# Shaping a helical minibinder against a bacterial glutaredoxin domain

The target was a bacterial glutaredoxin domain-containing protein: MRGGRYVFLNISRPLYSGKAKVEQTTPVIKAYLNPYCPWSPGVRTALDRTGLPYEELDITSDRKAFAEMVAKSRQYASPCVEIDGVMLADVGGAEVEAWLRQRGLPC

The starting design was a 90-residue minibinder: ENMKERAERIRKPAYRAIRKVKEGKMSKEEAIRLIEKKIKETEKEIKKVKKEIENGKISEDERDRLITDLKVLKANKRLLEFMLEFVKEM

Computed backbone of the complex, before any changes:
């Protein structure tokens, strides 16, 4: 299926077997940060509290990361945090924490 | 000037200009001129900070502050340059 901008793929090997199974995957997290931006430390703190791995992308030195952020968020401001395909655009640590709490993720 | 005030002065005018171009409220050419002006202003600031560091009669604390300022200015300049390229391709 093409064209689903927010298609959230949770790829699992188990085929239908007539038994319901709770699939648990580690979320894919990308943080698009300017390392010299005052909002970046709060975002790192929020993500560190999850205990989950995340990829930190420096948008001041990595043109591809900057372009990726702009394409996904449709705006130019950082920080942005993508969690399992959901783009949190122009957020600080408080906004990231609020989103995590709403979804029942550790924070 | 703290880092939040610097972001308001340097980066946010560019963000607003690009949004206005997308909304049809500012021409592409006007946004380019605004961003280019901000880049040149930032280049001037970088040169001034470099000179201040080279002049050598500053305390260790002043030197650390100036080195941090230089890093922040350079990063903001790169972001402005990325934004300029995006506006030119719009």
């Amino acid at each position: 299926m093409r064209g689903g901008r927010y298609v959230f793929l949770n790829i699992s090997r188990p085929l239908y077997s007539g038994k319901a199974k709770v699939e648990q995957t580690t979320p894919v997290i990308k943080a698009y940060l300017n390392p010299y931006c005052p909002w970046s430390p709060g975002v790192r703190t929020a993500l560190d509290r999850t205990g989950l791995p995340y990829e930190e992308l420096d948008i001041t030195s990595d043109r591809k990361a900057f372009a990726e952020m702009v394409a996904k968020s449709r705006q130019y401001a950082s920080p942005c945090v993508e969690i399992d395909g959901v783009m949190l655009a122009d957020v600080g640590g408080a906004e990231v924490e609020a989103w995590l709490r709403q979804r029942g993720l550790p924070c | 000037e703290n880092m939040k005030e610097r972001a308001e002065r340097i980066r946010k005018p560019a963000y607003r200009a690009i949004r206005k171009v997308k909304e049809g409220k500012m021409s592409k050419e006007e946004a380019i001129r605004l961003i280019e002006k901000k880049i040149k202003e930032t280049e001037k600031e970088i040169k001034k900070v470099k000179k201040e560091i080279e002049n050598g009669k500053i305390s260790e604390d002043e030197r650390d502050r100036l080195i941090t300022d230089l890093k922040v200015l350079k990063a903001n300049k790169r972001l402005l340059e990325f934004m300029l390229e995006f506006v030119k391709e719009m």

The target's site combined a helix carrying Arg63, Phe66, Ala67 and Val70 with loops presenting Tyr36, Pro38, Ile59, Thr60 and Tyr76. The binder's third helix ran across it, while its first helix met the loops around target Pro38 and Tyr76. All structures and binding outcomes here were computed, not measured. Each candidate added mutations to the best design so far.

## The third helix and target Phe66

The first candidate changed leucine 79 to lysine and phenylalanine 82 to isoleucine, and scored far below the start. Both original side chains lay against target Thr60 and Phe66, and the mutant could not be placed reliably. Burying a charge while removing a ring probably suited this oily patch poorly.

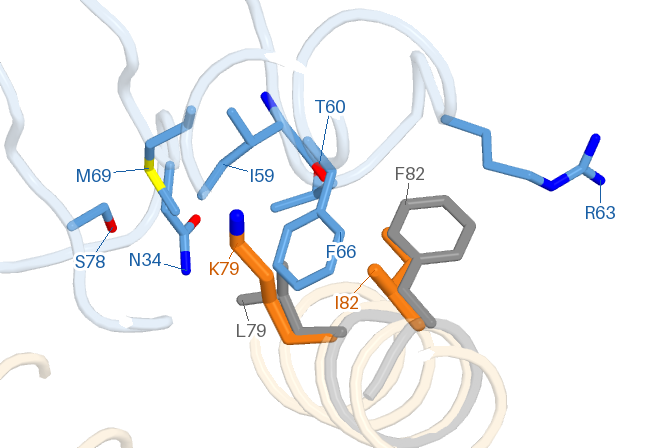
Leucine 79 to lysine and phenylalanine 82 to isoleucine, overlaid on the earlier pose near target Thr60 and Phe66, with old side chains gray, new ones orange and target residues blue. The close-ups each come from a single predicted structure, whose polar contacts are dashed; the text follows the consensus of the predictions, so the two can differ.

Lysine 71 to methionine with phenylalanine 82 to threonine brought a large predicted loss. Binder Lys71 had rested on target Tyr36, while binder Phe82 spanned target Thr60, Asp62, Arg63 and Phe66. No dependable complex emerged, perhaps because threonine was too small to cover that surface.

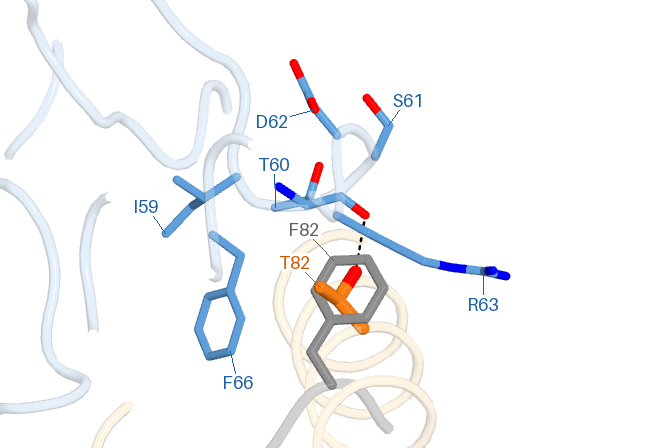
Phenylalanine 82 to threonine, beside target Thr60, Arg63 and Phe66.

With phenylalanine 82 to isoleucine and phenylalanine 86 to glutamate, predicted affinity fell steeply. Binder Phe86 had covered target Phe66, Ala67, Val70 and Tyr76, an unlikely home for a carboxylate. The new binding geometry was uncertain.

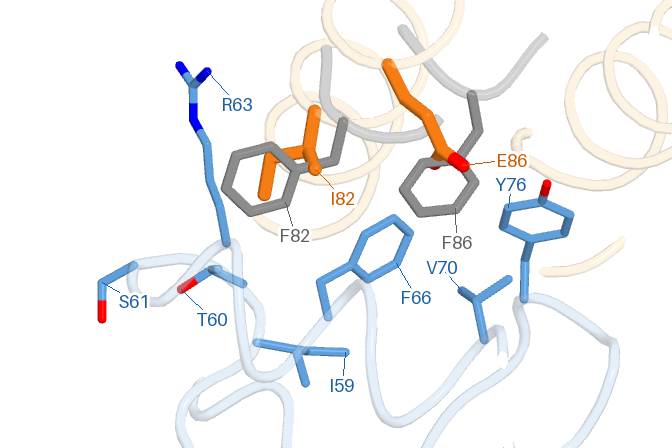
Phenylalanine 82 to isoleucine and phenylalanine 86 to glutamate, near target Phe66 and Val70.

## The target's Thr60 and Tyr76 loops

Tyrosine 15 to valine plus arginine 78 to histidine scored below the start. On the binder's first helix, valine lost tyrosine's contacts with target Tyr76 and Ala77. Histidine kept arginine's hydrogen bond to the target's Thr60 backbone but not its packing, so either shortening could have mattered.

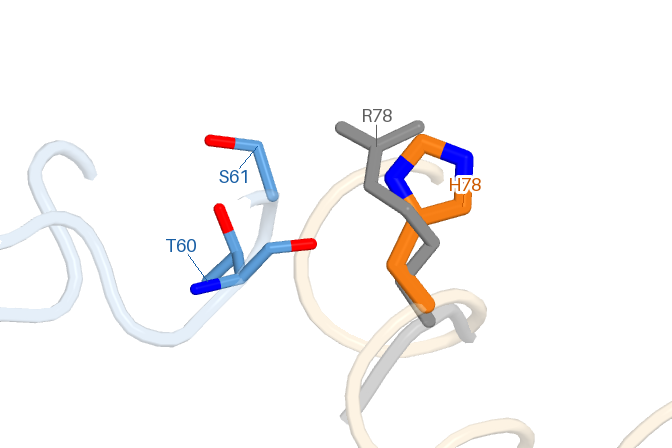
Arginine 78 to histidine, beside target Thr60 and Ser61.

Pairing tyrosine 15 to threonine with leucine 79 to alanine was predicted to be very harmful. Leucine had nestled among target Ile59, Thr60 and Phe66. Both mutations removed nonpolar surface, which may explain why no trustworthy placement was found.

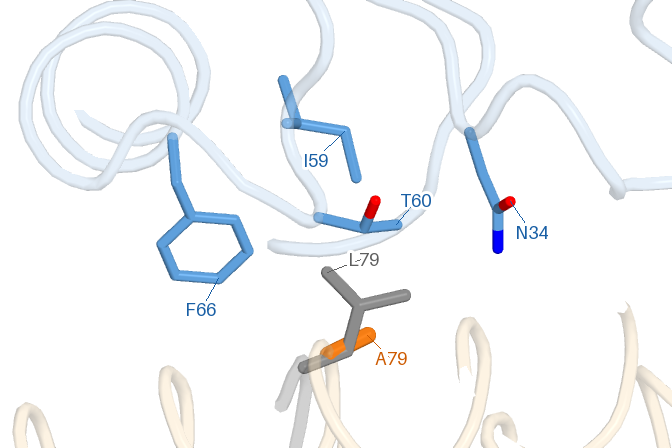
Leucine 79 to alanine, near target Ile59, Thr60 and Phe66.

## Along the target helix and its flanks

Lysine 4 to methionine with phenylalanine 86 to methionine gave a predicted gain, and both were carried forward. Binder Met4 kept target Pro38 and exchanged target Trp39 for Tyr36. Binder Met86 retained target Phe66 and Val70 while giving up Ala67 and Tyr76. A flexible chain may have fitted better than a ring, though neither mutation was tested alone.

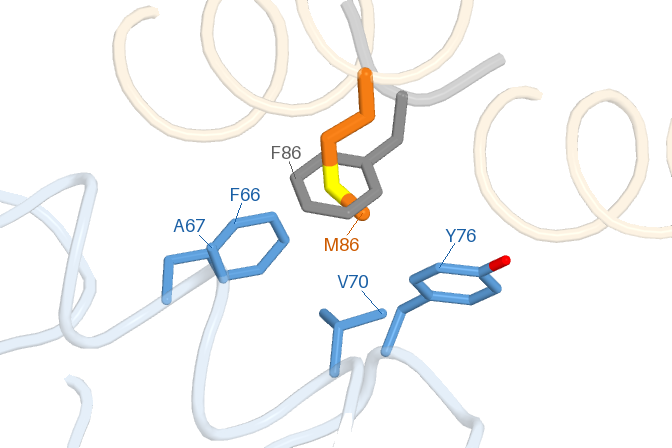
Phenylalanine 86 to methionine, beside target Phe66 and Val70.

Predicted affinity fell with methionine 86 to phenylalanine and glutamate 89 to asparagine. The restored ring touched target Val70 and Tyr76 but missed Phe66, and asparagine gave up glutamate's salt bridge to target Arg63. Either could account for the drop.

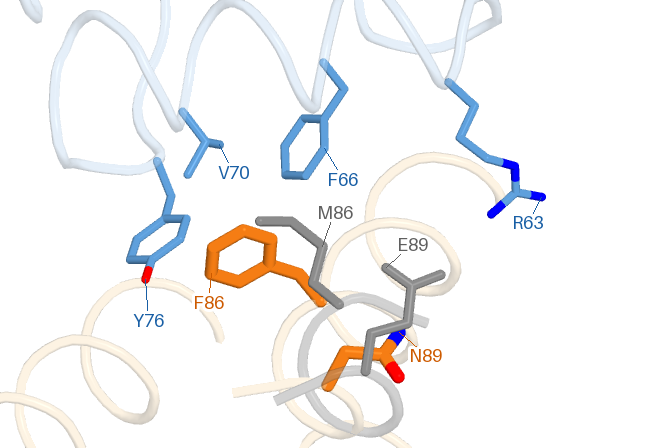
Methionine 86 to phenylalanine and glutamate 89 to asparagine, near target Arg63, Phe66 and Val70.

Isoleucine 18 to leucine with methionine 83 to leucine scored above the best design so far and replaced it. Binder Leu18 stayed against target Tyr76, while binder Leu83 reached that ring as well as target Phe66. Binder Met86 also picked up target Ala67. Snugger packing plausibly outweighed a lost hydrogen bond from binder Lys22 to target Tyr76.

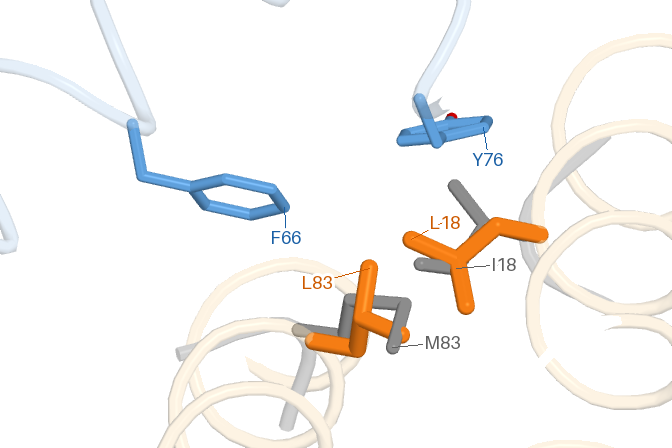
Methionine 83 to leucine and isoleucine 18 to leucine, beside target Phe66 and Tyr76.

A large predicted loss followed glutamate 5 to methionine and leucine 79 to alanine. Methionine found new contacts with target Pro38 and Trp39, but alanine lost target Ile59 and Phe66 and only grazed Thr60. Extra contact at the edge apparently could not repay a central gap.

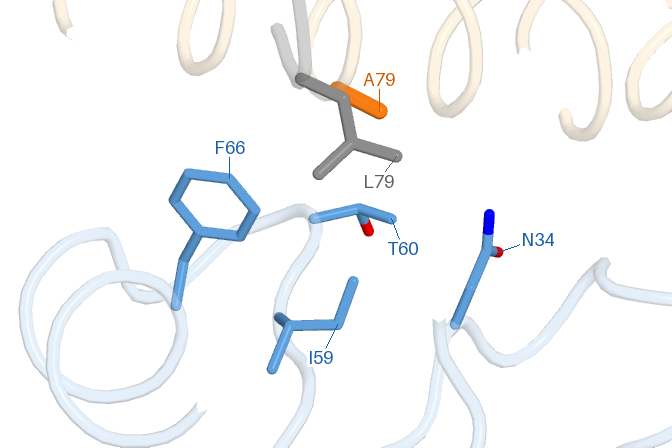
Leucine 79 to alanine, with target Ile59, Thr60 and Phe66.

Arginine 11 to alanine with methionine 86 to tryptophan scored far below the best design so far. Arginine had merely brushed target Asn34. Tryptophan added target Tyr76, but binder Leu79 lost target Thr60, and binder Met4 traded target Tyr36 for Trp39. The bulky ring may have nudged the binder out of position.

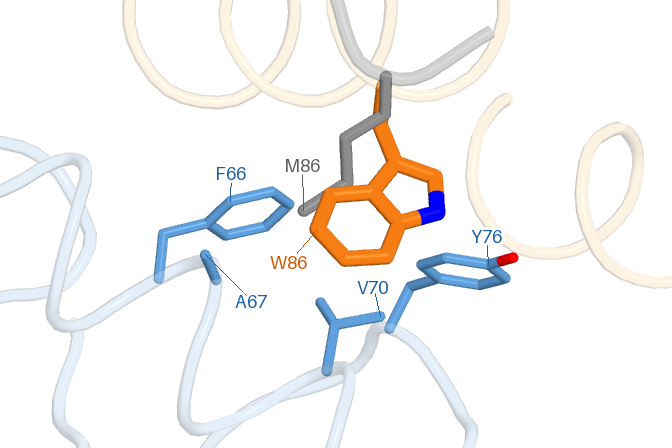
Methionine 86 to tryptophan, near target Phe66, Val70 and Tyr76.

Predicted affinity rose with arginine 19 to glutamate and valine 87 to alanine, and both were kept. Glutamate settled against target Tyr76, which arginine had only skimmed, while binder position 87 made no lasting contact either way. Elsewhere, binder Glu8 gained a salt bridge to target Arg2. Negative charge may also have suited nearby target Arg74, although no salt bridge appeared there.

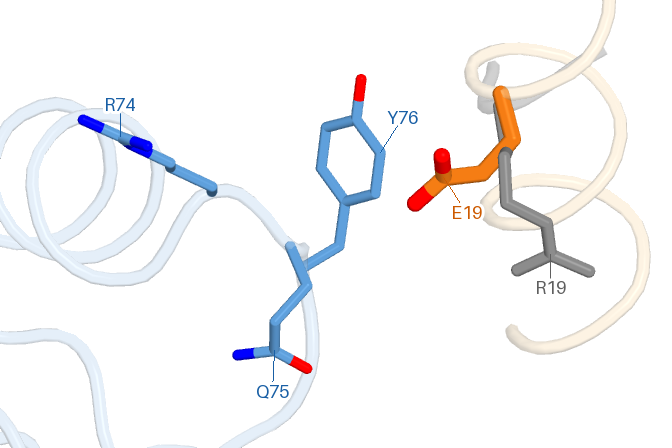
Arginine 19 to glutamate, beside target Arg74, Gln75 and Tyr76.

## Around target Arg63 and Tyr36

Lysine 71 to isoleucine with phenylalanine 82 to proline was predicted to be severely harmful. The binder no longer had a convincing position on the target. Proline removed the ring lying against target Arg63 and Phe66 and, lacking a backbone amide hydrogen, probably disturbed the third helix.

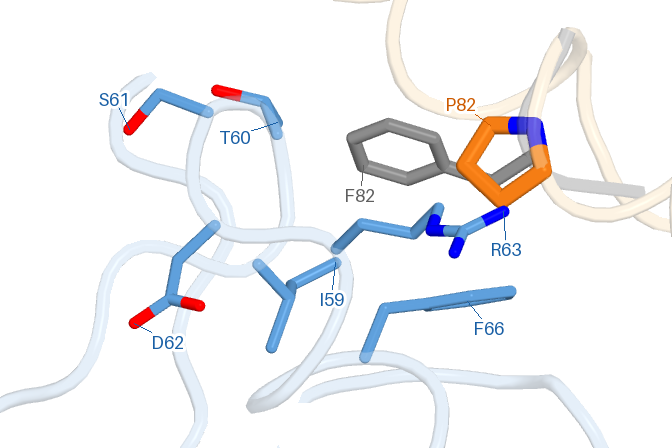
Phenylalanine 82 to proline, overlaid on the earlier pose near target Arg63 and Phe66.

Phenylalanine 82 to leucine and leucine 83 to isoleucine produced a large predicted loss. Binder Ile83 kept the same partners, whereas binder Leu82 held target Arg63 and Phe66 but lost Thr60 and Asp62. This suggested that position 82 needed a ring's breadth as well as hydrophobicity.

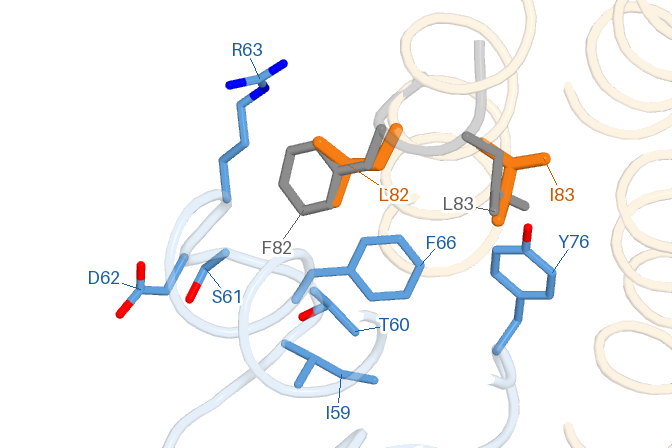
Phenylalanine 82 to leucine and leucine 83 to isoleucine, near target Thr60, Phe66 and Tyr76.

Methionine 4 to isoleucine with glutamate 85 to aspartate was predicted to be harmless, but was not adopted. Isoleucine kept target Pro38 without Tyr36, and the shorter aspartate still formed a salt bridge with target Arg63. Binder Glu8 lost its bridge to target Arg2, suggesting that link was dispensable.

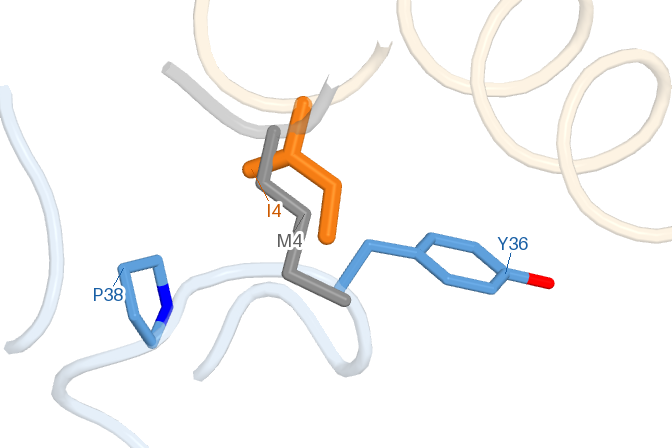
Methionine 4 to isoleucine, beside target Tyr36 and Pro38.

## The loops bordering the site

With tyrosine 15 to valine and arginine 78 to tyrosine, predicted affinity fell. This time valine retained target Tyr76 and Ala77. Binder Tyr78 lay against target Thr60 and Ser61 without arginine's backbone hydrogen bond, and binder Phe82 lost target Thr60 and Asp62, pointing to a poorer fit along that loop.

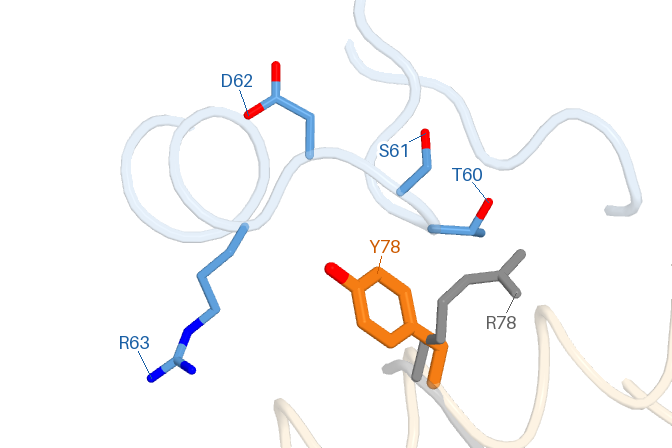
Arginine 78 to tyrosine, near target Thr60 and Ser61.

Methionine 4 to alanine plus valine 72 to threonine scored about level with the best design so far, which stayed in place. Alanine still touched target Pro38, and threonine, similar in shape to valine, preserved the contact with target Tyr36. This edge seemed tolerant.

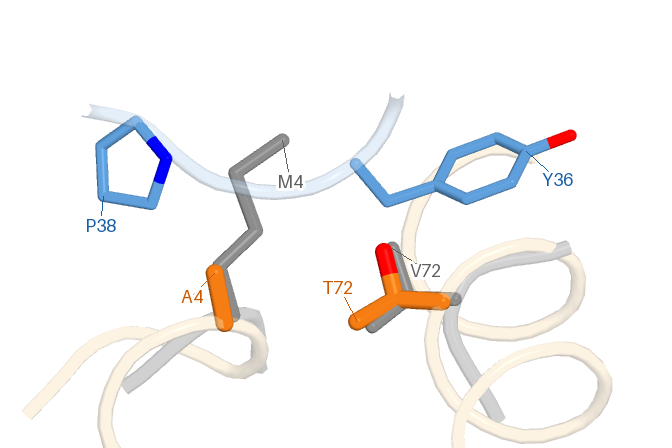
Methionine 4 to alanine and valine 72 to threonine, beside target Tyr36 and Pro38.

Leucine 18 to tryptophan with glutamate 19 to leucine gave a predicted loss. Tryptophan met target Val70 instead of Tyr76, and binder positions 19 and 83 also let go of that tyrosine. The larger ring may have disrupted the cluster around it.

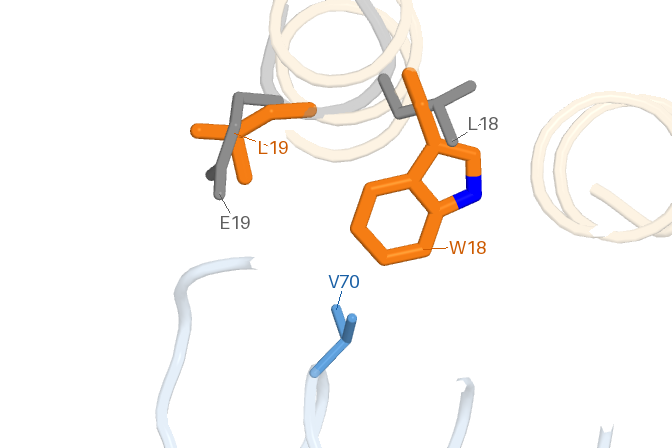
Glutamate 19 to leucine and leucine 18 to tryptophan near target Val70, with the old binder overlaid on the new pose.

## The target's Ile59 to Arg63 stretch

Predicted affinity was essentially unchanged by phenylalanine 82 to tryptophan and glutamate 85 to aspartate, and neither was kept. Tryptophan preserved phenylalanine's partners and added target Ser61, while aspartate maintained the bridge to target Arg63. There appeared to be room for a larger aromatic, without a clear reward.

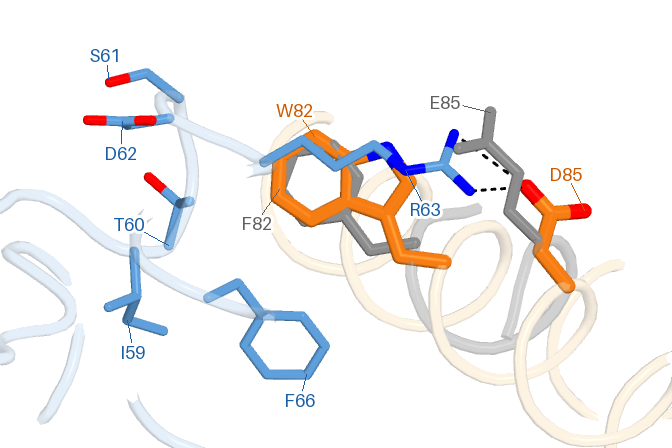
Phenylalanine 82 to tryptophan and glutamate 85 to aspartate, near target Ser61, Arg63 and Phe66.

Arginine 78 to lysine with leucine 79 to glycine scored far below the best design so far. The complex could not be modelled with confidence. Glycine removed the side chain facing target Ile59, Thr60 and Phe66 and may have loosened the helix, while lysine might not have reproduced arginine's hydrogen bond.

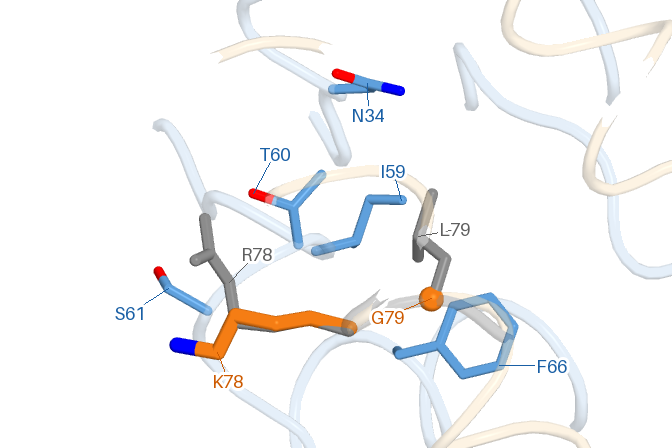
Leucine 79 to glycine and arginine 78 to lysine, overlaid on the earlier pose near target Ile59, Thr60 and Phe66.

## The whole interface

The best design overall carried lysine 4 to methionine, isoleucine 18 to leucine, arginine 19 to glutamate, methionine 83 to leucine, phenylalanine 86 to methionine and valine 87 to alanine. It scored far above the start, with a confidently predicted interface.

Its sequence was: ENMMERAERIRKPAYRALEKVKEGKMSKEEAIRLIEKKIKETEKEIKKVKKEIENGKISEDERDRLITDLKVLKANKRLLEFLLEMAKEM

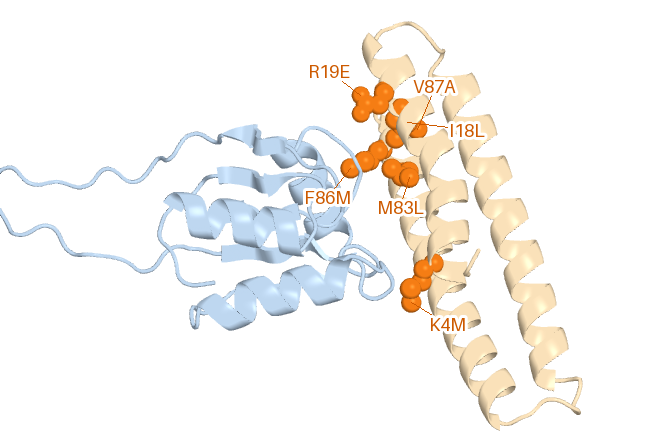
The whole final complex, with the target pale blue, the binder pale orange and side chains that differ from the start as orange spheres.

Because mutations came in pairs, the preferences of single positions remained inferences. The predictions favored a hydrophobic center on the binder's third helix: leucine at 79 against target Ile59, Thr60 and Phe66, and an aromatic ring at 82 reaching from target Thr60 to Phe66. Beside these, they favored arginine at 78 for the target's Thr60 backbone, leucine at 83 between target Phe66 and Tyr76, flexible methionine at 86, and acidic residues near target Arg63.

On the first helix, the predictions favored binder Tyr15, Leu18 and Glu19 around target Tyr76, while binder position 4 tolerated smaller nonpolar side chains. They disfavored candidates that shrank or charged binder position 79, removed the ring at 82, placed tryptophan at 18 or 86, or put glutamate at 86 against the target's hydrophobic helix face.